Mutating a minibinder against a TlpA family protein disulfide reductase

The target is a TlpA family protein disulfide reductase from Alphaproteobacteria, or possibly one domain of it.

Target sequence: MKWPGGNGPGGNGGGVTPPHTQGGEMAAFVKKSPPEAVVPIKFEDGEGKALTLDAFKGKVVLLNLWATWCAPCRKEMPALDRLQGQVGGADFEVVALSVDRAGAKAGQKFLTETGVKNLKLYADATARMGSELRAVGLPTTLLLDRQGREIGRLVGPAEWDSAEAVALVKAAVSGK

Starting binder sequence: MDIYELLWDAIIYFEGPPEYLQELAEKFSIEEIIKAFKEAGFDPSKYDENKDEEFLKFYNELKEKLEELKQ

Structure prediction before any mutation:
């Protein structure tokens, strides 16, 4: 059984795909009110350095679970990269966390080949993080407040640099 | 064992052995599986059938396979 839109690694998908252009881009976003604590998760940066979400306290985080073999993940990656370029900084970061079993190498190869400019790679080679976060699809994206609590999540792709997505992120940054 | 562990394994190991699907079918009703999807943020009524067709097909295909295994 394959995740929807997921082709095997045999495709020629090295180029930047267009952003997903759906009206109501945040319609599937499920808000958590009040924000919920996230179970401790462990992952690595692109150099293999062990991290937890504590490394991001003080920033709003858009935690994106993805894999190189997940076609809808690949389609939304350019929009995530643009969002990071527009809003990223001291107050916000897109944490693109690959669940590829090959670890950081697979995800880094993809980001390099597609010309991603702003995103850093993070990875969980165990691929178990999704079950710990109760993810039921890829991509799955969690919006975390400055204390690392989940404000909400979206299962499936989105145009993350759309006006709706930018407004959602900026509201989280302002504490709203 | 956990429904979310089994669901995630079915997704992430798409070529994985059918044991994950069989264990899901043995341990949980279709209604419980639908509820787990909704509680995890996947409610099919929130997606556009024309734009999100592949997610809806995946969900329906999974459900169909689980129903077959329960027979």
């Amino acid at each position: 059984m394959k995740w929807p839109g997921g082709n095997g690694p045999g495709g020629n998908g090295g180029g930047v795909t267009p952003p997903h252009t759906q009206g109501g881009e945040m319609a599937a976003f499920v808000k958590k009110s009040p924000p919920e604590a996230v179970v401790p998760i462990k992952f690595e940066d692109g150099e293999g350095k062990a991290l937890t979400l504590d490394a991001f306290k003080g920033k709003v985080v858009l935690l994106n679970l993805w894999a190189t073999w997940c076609a809808p993940c690949r389609k939304e990656m350019p929009a995530l990269d643009r969002l990071q370029g527009q809003v990223g900084g001291a107050d916000f970061e897109v944490v693109a966390l690959s669940v590829d079993r090959a670890g950081a190498k697979a995800g880094q190869k993809f980001l390099t080949e597609t010309g991603v400019k702003n995103l850093k790679l993070y990875a969980d080679a165990t691929a178990r993080m999704g079950s710990e976060l109760r993810a039921v699809g890829l991509p799955t994206t969690l919006l975390l407040d400055r204390q690392g609590r989940e404000i909400g999540r979206l299962v499936g792709p989105a145009e993350w640099d759309s006006a709706e997505a930018v407004a959602l992120v900026k509201a989280a940054v302002s504490g709203k | 064992m956990d429904i979310y562990e089994l669901l995630w394994d079915a997704i992430i190991y798409f070529e994985g052995p059918p044991e994950y699907l069989q264990e899901l079918a043995e341990k949980f009703s279709i209604e419980e599986i639908i509820k787990a999807f909704k509680e995890a943020g996947f409610d099919p009524s929130k997606y556009d059938e024309n734009k999100d067709e592949e997610f809806l097909k995946f969900y329906n295909e999974l459900k169909e396979k689980l129903e077959e295994l329960k027979q």

All structures and outcomes here are computed predictions, and none comes from an experiment.

Scoring A40D against the starting design suggests much poorer binding to the target. Ala40, in the binder's third helix, rests against target Val136, and with aspartate there the model cannot place the binder reliably. A small nonpolar side chain suits a valine neighbor, while a carboxylate probably costs too much to strip of water. The starting design remains the incumbent, the best design so far.

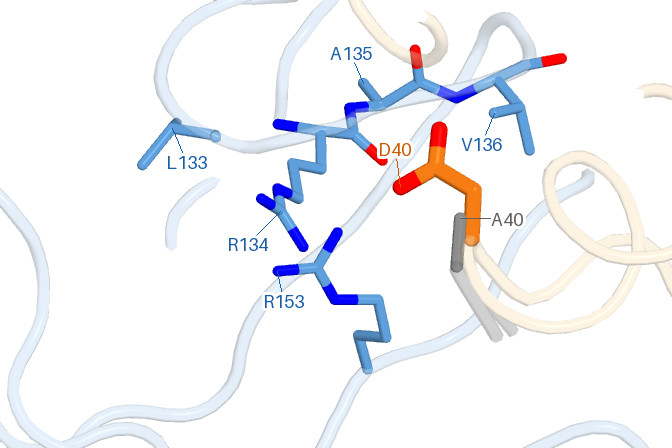
A40D laid onto the earlier design's pose near target Arg134, Val136 and Arg153, with the old side chain gray, the new one orange and target residues blue. Only one of the repeated predictions is pictured each time, with dashes for its possible hydrogen bonds; some don't hold up in repeat predictions, and the text doesn't count them.

With D9E, the predicted affinity of the binder for the target rises. Asp9, in the first helix, forms a salt bridge with target Arg128, whereas Glu9, one methylene longer, pairs with target Arg101. The binder also moves: its Lys46 now touches target Ala28 and its Tyr47 packs against target Val155, while its Ile11 and Phe55 leave target Trp3 and its Phe58 leaves target Met1. The gain may come from the new ion pair, the new seating or both. This mutant becomes the incumbent.

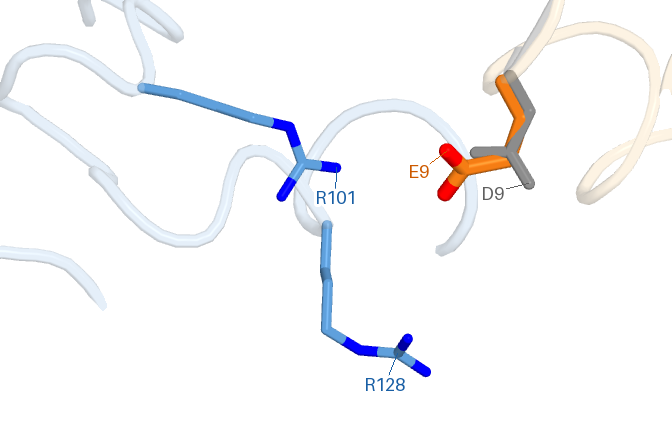
D9E with target Arg101 and Arg128.

The computed binding outcome for L56M, with the incumbent as the point of comparison, is a loss. Neither leucine nor methionine at this position in the fourth helix keeps a steady hold on the target, so direct contacts do not explain the result. The binder does shift, perhaps because the more flexible side chain alters its internal packing. Leu56 stays.

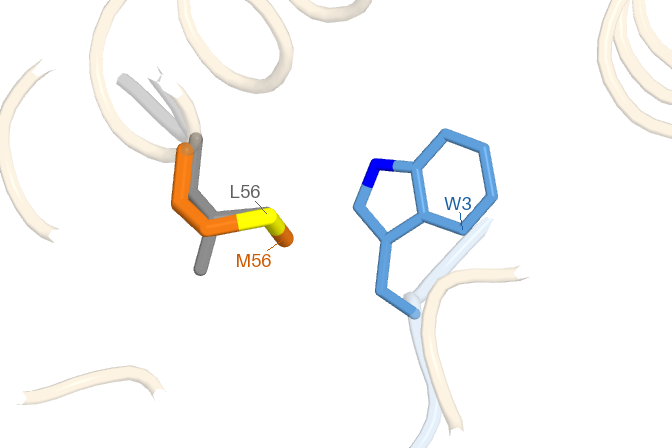
L56M with target Trp3.

The Y47F change seems to hurt predicted binding badly. Tyr47, in the loop between the third and fourth helices, lies against target Ala28 and Val155 and hydrogen bonds to the Val155 backbone. Phenylalanine, lacking the hydroxyl, keeps only Ala28. As the binder repositions, its Ile12 gains target Val136, Gly137 and Leu138, but its Ile11, Lys46 and Phe55 lose target Val136, Ala28 and Val155, respectively. The hydrogen bond probably helps fix this loop on the target, and Tyr47 is kept.

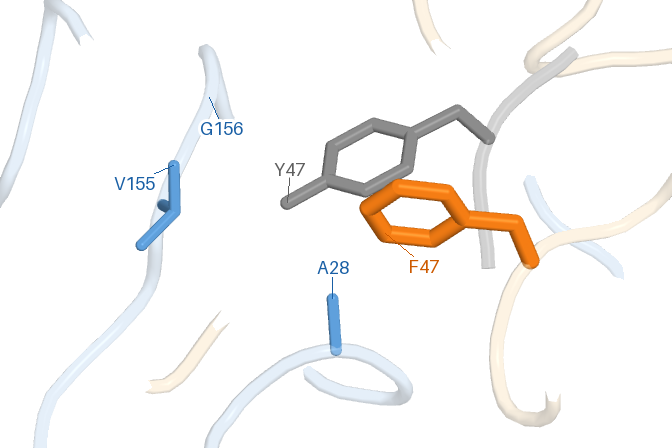
Y47F with target Ala28, Val155 and Gly156.

In the event of F55M, modelled affinity for the target will probably increase. In the incumbent, Phe55 of the fourth helix contacts target Pro72, Leu138, Val155, Gly156 and Pro157. Met55 keeps Gly156 and picks up target Trp3, and the binder settles differently. Having fewer partners is no handicap here, possibly because a flexible hydrophobic chain fits beside the tryptophan more easily than a rigid ring. The incumbent now carries D9E/F55M.

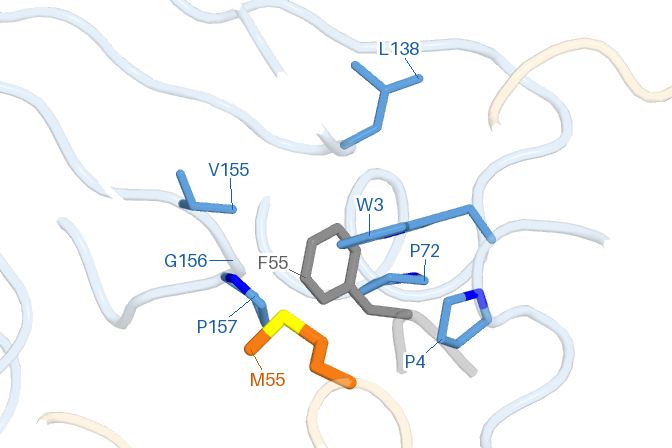
F55M with target Trp3, Pro72, Leu138, Val155, Gly156 and Pro157.

Scoring Y13F points to poorer predicted binding. Tyr13, in the first helix, sits against target Trp69, Arg101 and Ala127. Phe13 retains the last two but loses Trp69. The hydroxyl appears useful, whether for its extra reach or for its polarity beside a charged arginine. Tyr13 stays.

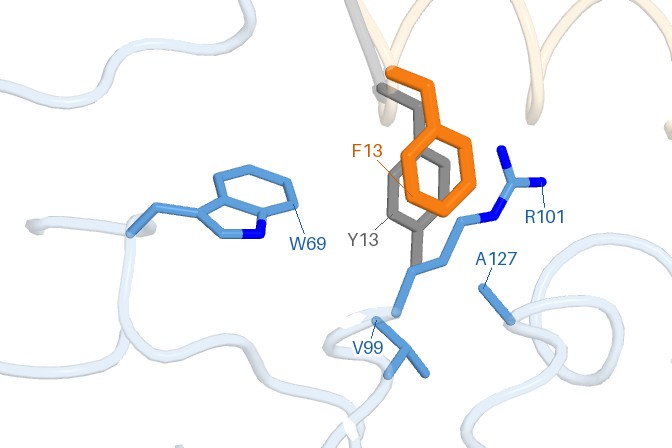
Y13F with target Trp69, Val99, Arg101 and Ala127.

With G41D, the computed affinity falls sharply. Gly41, in the loop just after the third helix, only grazes target Ala28, Val30, Arg153 and Val155. Asp41 presses against Val30 and Arg153 and forms salt bridges with target Lys32 and Arg153, but it also comes close to the like charge of target Glu150. That repulsion, or the loss of a backbone shape that glycine adopts easily, may outweigh the new ion pairs. The mutation is dropped.

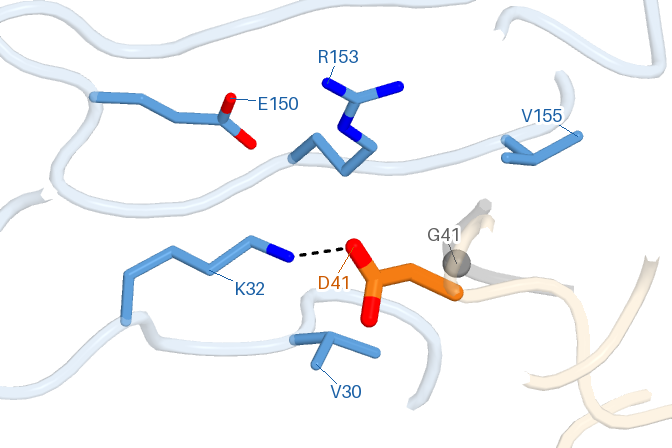
G41D with target Val30, Lys32, Glu150, Arg153 and Val155.

For E61I, the predicted binding outcome relative to the incumbent is a large loss. Glu61, in the fourth helix, just brushes target Met1, and Ile61 has no lasting target contact. The binder shifts, its Tyr13 gaining a hydrogen bond to target Arg101 and its Lys46 losing target Ala28. These small differences do not account for so large a drop. A β-branched hydrophobic residue may suit this helical position less well than glutamate, which is retained.

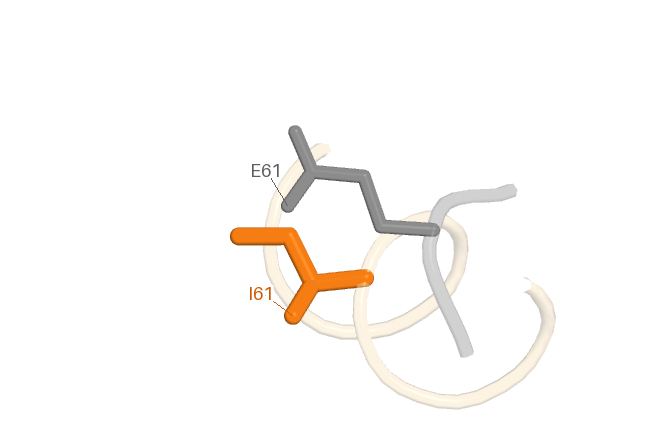
E61I, with no target residue near enough to be drawn.

The W8N change seems to do serious harm to modelled binding. Trp8, in the first helix, spreads across target Val99, Gly130, Ser131, Ala135 and Leu138 and hydrogen bonds to the backbone of target Ala127. Asn8 still packs against Gly130 and Ser131, and it bonds to the Ala135 backbone instead, while binder Ala40 gains a contact with Ala135. A small polar amide reaches neither Val99 nor Leu138, so the likely cost is the hydrophobic surface that the indole covers. Trp8 stays.

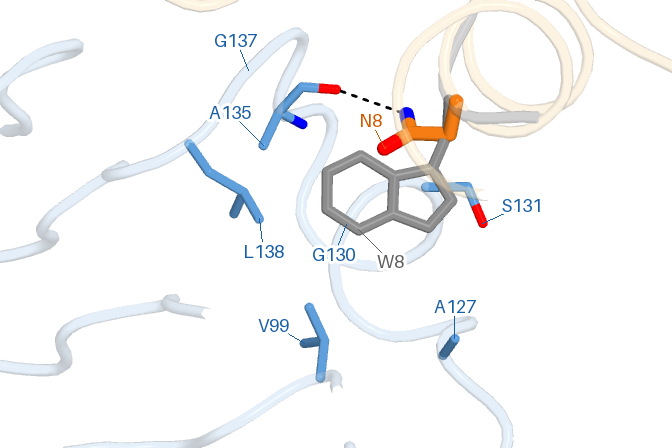
W8N with target Val99, Ala127, Gly130, Ser131, Ala135 and Leu138.

In the event of F58Y, predicted affinity will probably stay about where it is. Phe58, in the fourth helix, lies along target Met1, Lys2, Trp3 and Pro4, and Tyr58 meets the same residues. The ring seems to do the work, with room for a hydroxyl but no evident use for it. The incumbent keeps Phe58.

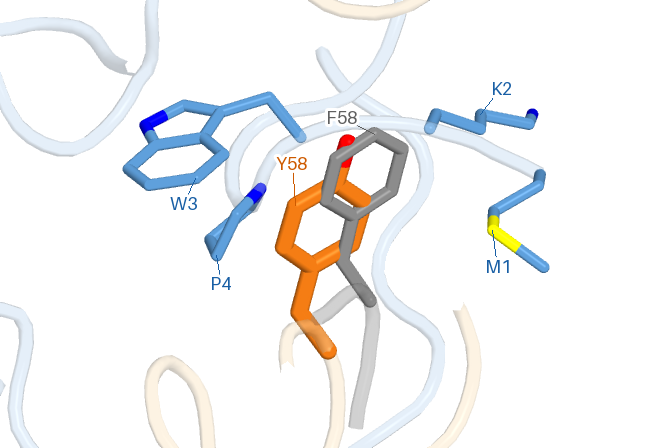
F58Y with target Met1, Lys2, Trp3 and Pro4.

Scoring Y47L suggests weaker binding in the model. Leucine gives up the tyrosine's packing on target Ala28 and Val155 along with its backbone hydrogen bond. Binder Lys46 also loses Ala28, and binder Met55 loses target Gly156. Both replacements at position 47 remove that hydrogen bond and both fare worse, which supports its importance, although the contacts do not explain why leucine costs less than phenylalanine. Tyr47 is kept again.

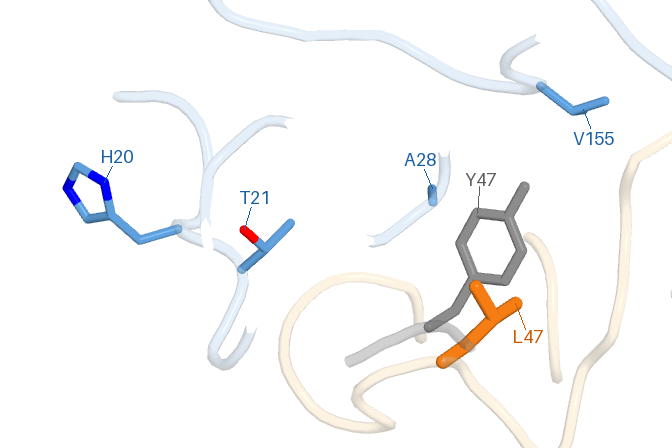
Y47L with target His20, Thr21, Ala28 and Val155.

With A40Y, the expected affinity drops steeply. In place of the snug contact between binder Ala40 and target Val136, the mutant yields no trustworthy bound arrangement. A tyrosine ring is probably too bulky for a spot where the third helix comes so close to the target. The incumbent stands.

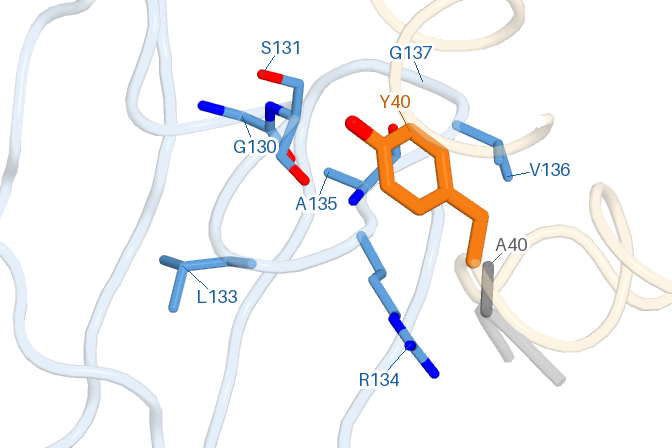
A40Y laid onto the earlier design's pose near target Leu133, Arg134, Ala135, Val136 and Gly137.

The modelled binding outcome for L7D, set against the incumbent, is a heavy loss. Leu7, in the first helix, makes only glancing contact with target Val136, yet with Asp7 the model finds no dependable way to seat the binder. The leucine may mainly support the binder's own hydrophobic packing, which a charge would disturb, and the valine offers a carboxylate nothing in return. Leu7 stays.

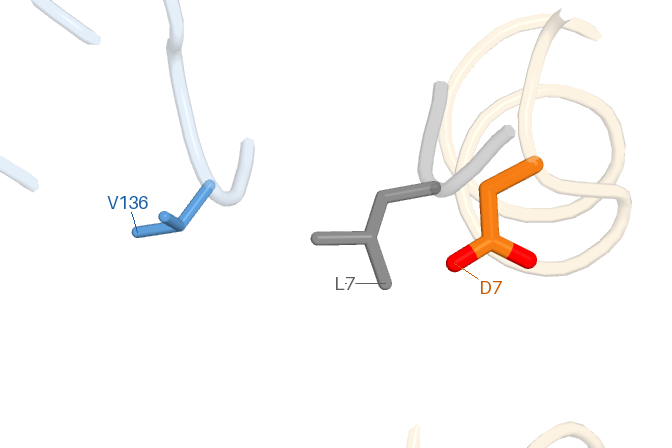
L7D with target Val136.

The A40S change seems to weaken predicted binding. Ser40 keeps the alanine's contact with target Val136 and adds a hydrogen bond from its backbone to target Arg153. Elsewhere, binder Lys46 leaves target Ala28, binder Tyr47 stops packing on target Val155, and binder Lys51 loses a salt bridge with target Glu25. Serine does less damage than aspartate or tyrosine, which fits a site that prefers something both small and nonpolar. Ala40 is retained.

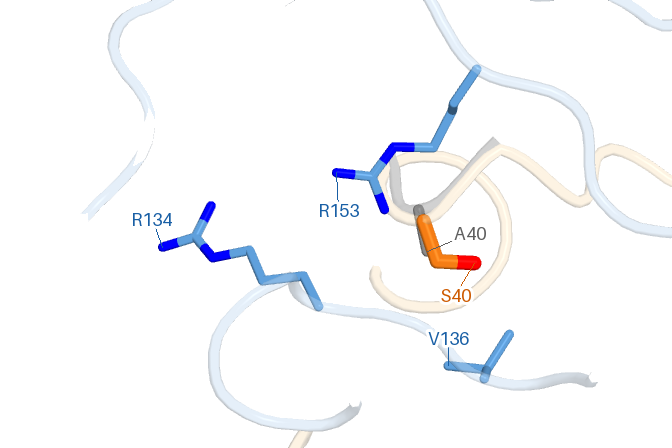
A40S with target Arg134, Val136 and Arg153.

In the event of F42L, computed affinity will probably decrease a great deal. Phe42, in the loop after the third helix, packs against target Val155, and the leucine mutant has no convincing placement on the target. Hydrophobicity alone appears insufficient. The larger, flat ring may be needed to fill the space or to brace the loop that also carries Tyr47. The mutation is not kept.

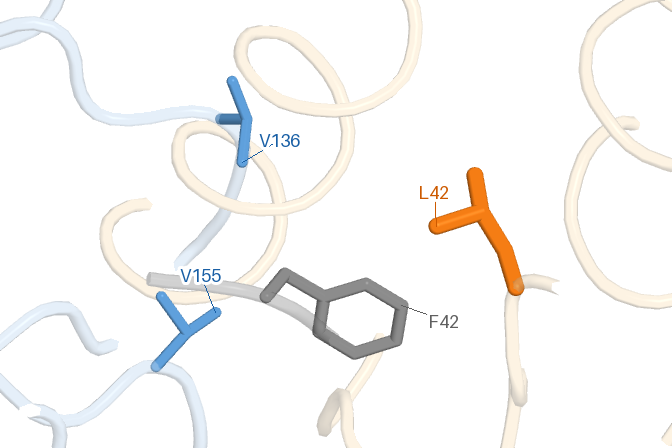
F42L laid onto the earlier design's pose near target Val136 and Val155.

Scoring F14N suggests better predicted binding to the target. Phe14, in the loop after the first helix, touches target Trp69 in the starting design but has no consistent target partner in the incumbent. Asn14 hydrogen bonds to the backbone of target Met1 and packs against target Lys2. Binder Trp8 loses its hydrogen bond to the target Ala127 backbone, and binder Lys51 its salt bridge with target Glu25. Trading an idle ring for an amide that engages the start of the target chain apparently more than pays for these. The incumbent becomes D9E/F14N/F55M.

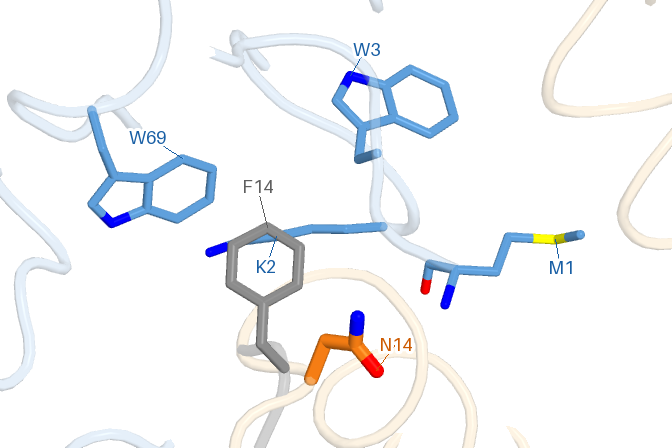
F14N with target Met1, Lys2, Trp3 and Trp69.

With F58P, the predicted affinity falls. The phenylalanine's contacts with target Met1 through Pro4 vanish, and Pro58 only skims target Gly5. In the shifted complex, binder Trp8 regains its bond to target Ala127, binder Ile11 packs against target Trp3, and binder Ile12 makes a backbone-to-backbone hydrogen bond with target Gly8. However, Ile12 loses target Trp69, binder Phe42 loses target Val155, and binder Lys46 loses target Ala28. Since tyrosine is tolerated here, the likely causes are the missing aromatic ring and proline's tendency to disrupt a helix. Phe58 stays.

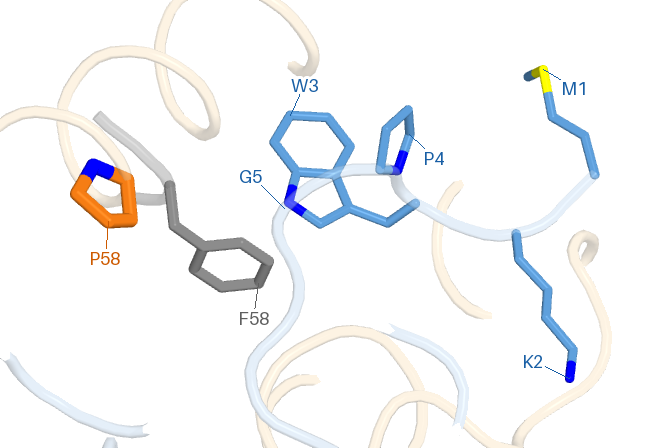
F58P with target Met1, Lys2, Trp3, Pro4 and Gly5.

The best design overall is D9E/F14N/F55M. It is predicted to bind far better than the starting design, and its interface is modelled with confidence.

Final binder sequence: MDIYELLWEAIIYNEGPPEYLQELAEKFSIEEIIKAFKEAGFDPSKYDENKDEEMLKFYNELKEKLEELKQ

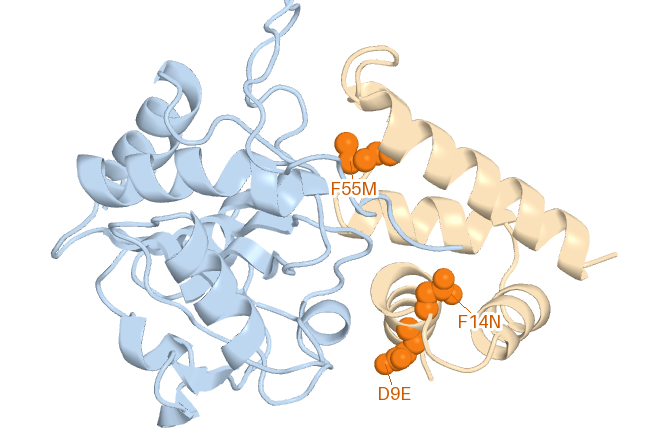
The whole final complex, with the target pale blue, the binder pale orange and the side chains that differ from the start shown as orange spheres.

The predictions favor a binder with well-fitted hydrophobic side chains and a few precisely placed polar groups. On the first helix, they favor tryptophan at position 8 over target Val99, Gly130, Ala135 and Leu138, and leucine beside it at 7. Near target Arg101, they prefer glutamate at 9 for the salt bridge and tyrosine at 13, which in the final model also hydrogen bonds to the target Val99 backbone. Binder Tyr4, Ile12 and Phe37 add packing along target Val136 to Leu138, though no mutant tests them.

Around target Val136 and Val155, the models favor a small nonpolar residue at binder position 40, glycine at 41, phenylalanine at 42 and tyrosine at 47 for its hydrogen bond to the Val155 backbone. The target's first residues are best met by asparagine at binder position 14, flexible methionine at 55 and an aromatic ring, phenylalanine or tyrosine, at 58.

The predictions disfavor an acidic residue at binder positions 7, 40 and 41, bulk or polarity at 40, smaller side chains at 8 and 42, removal of the hydroxyl at 13 or 47, and proline at 58. They also favor leaving Leu56 and Glu61 alone, since even positions with little or no target contact can lower the computed affinity.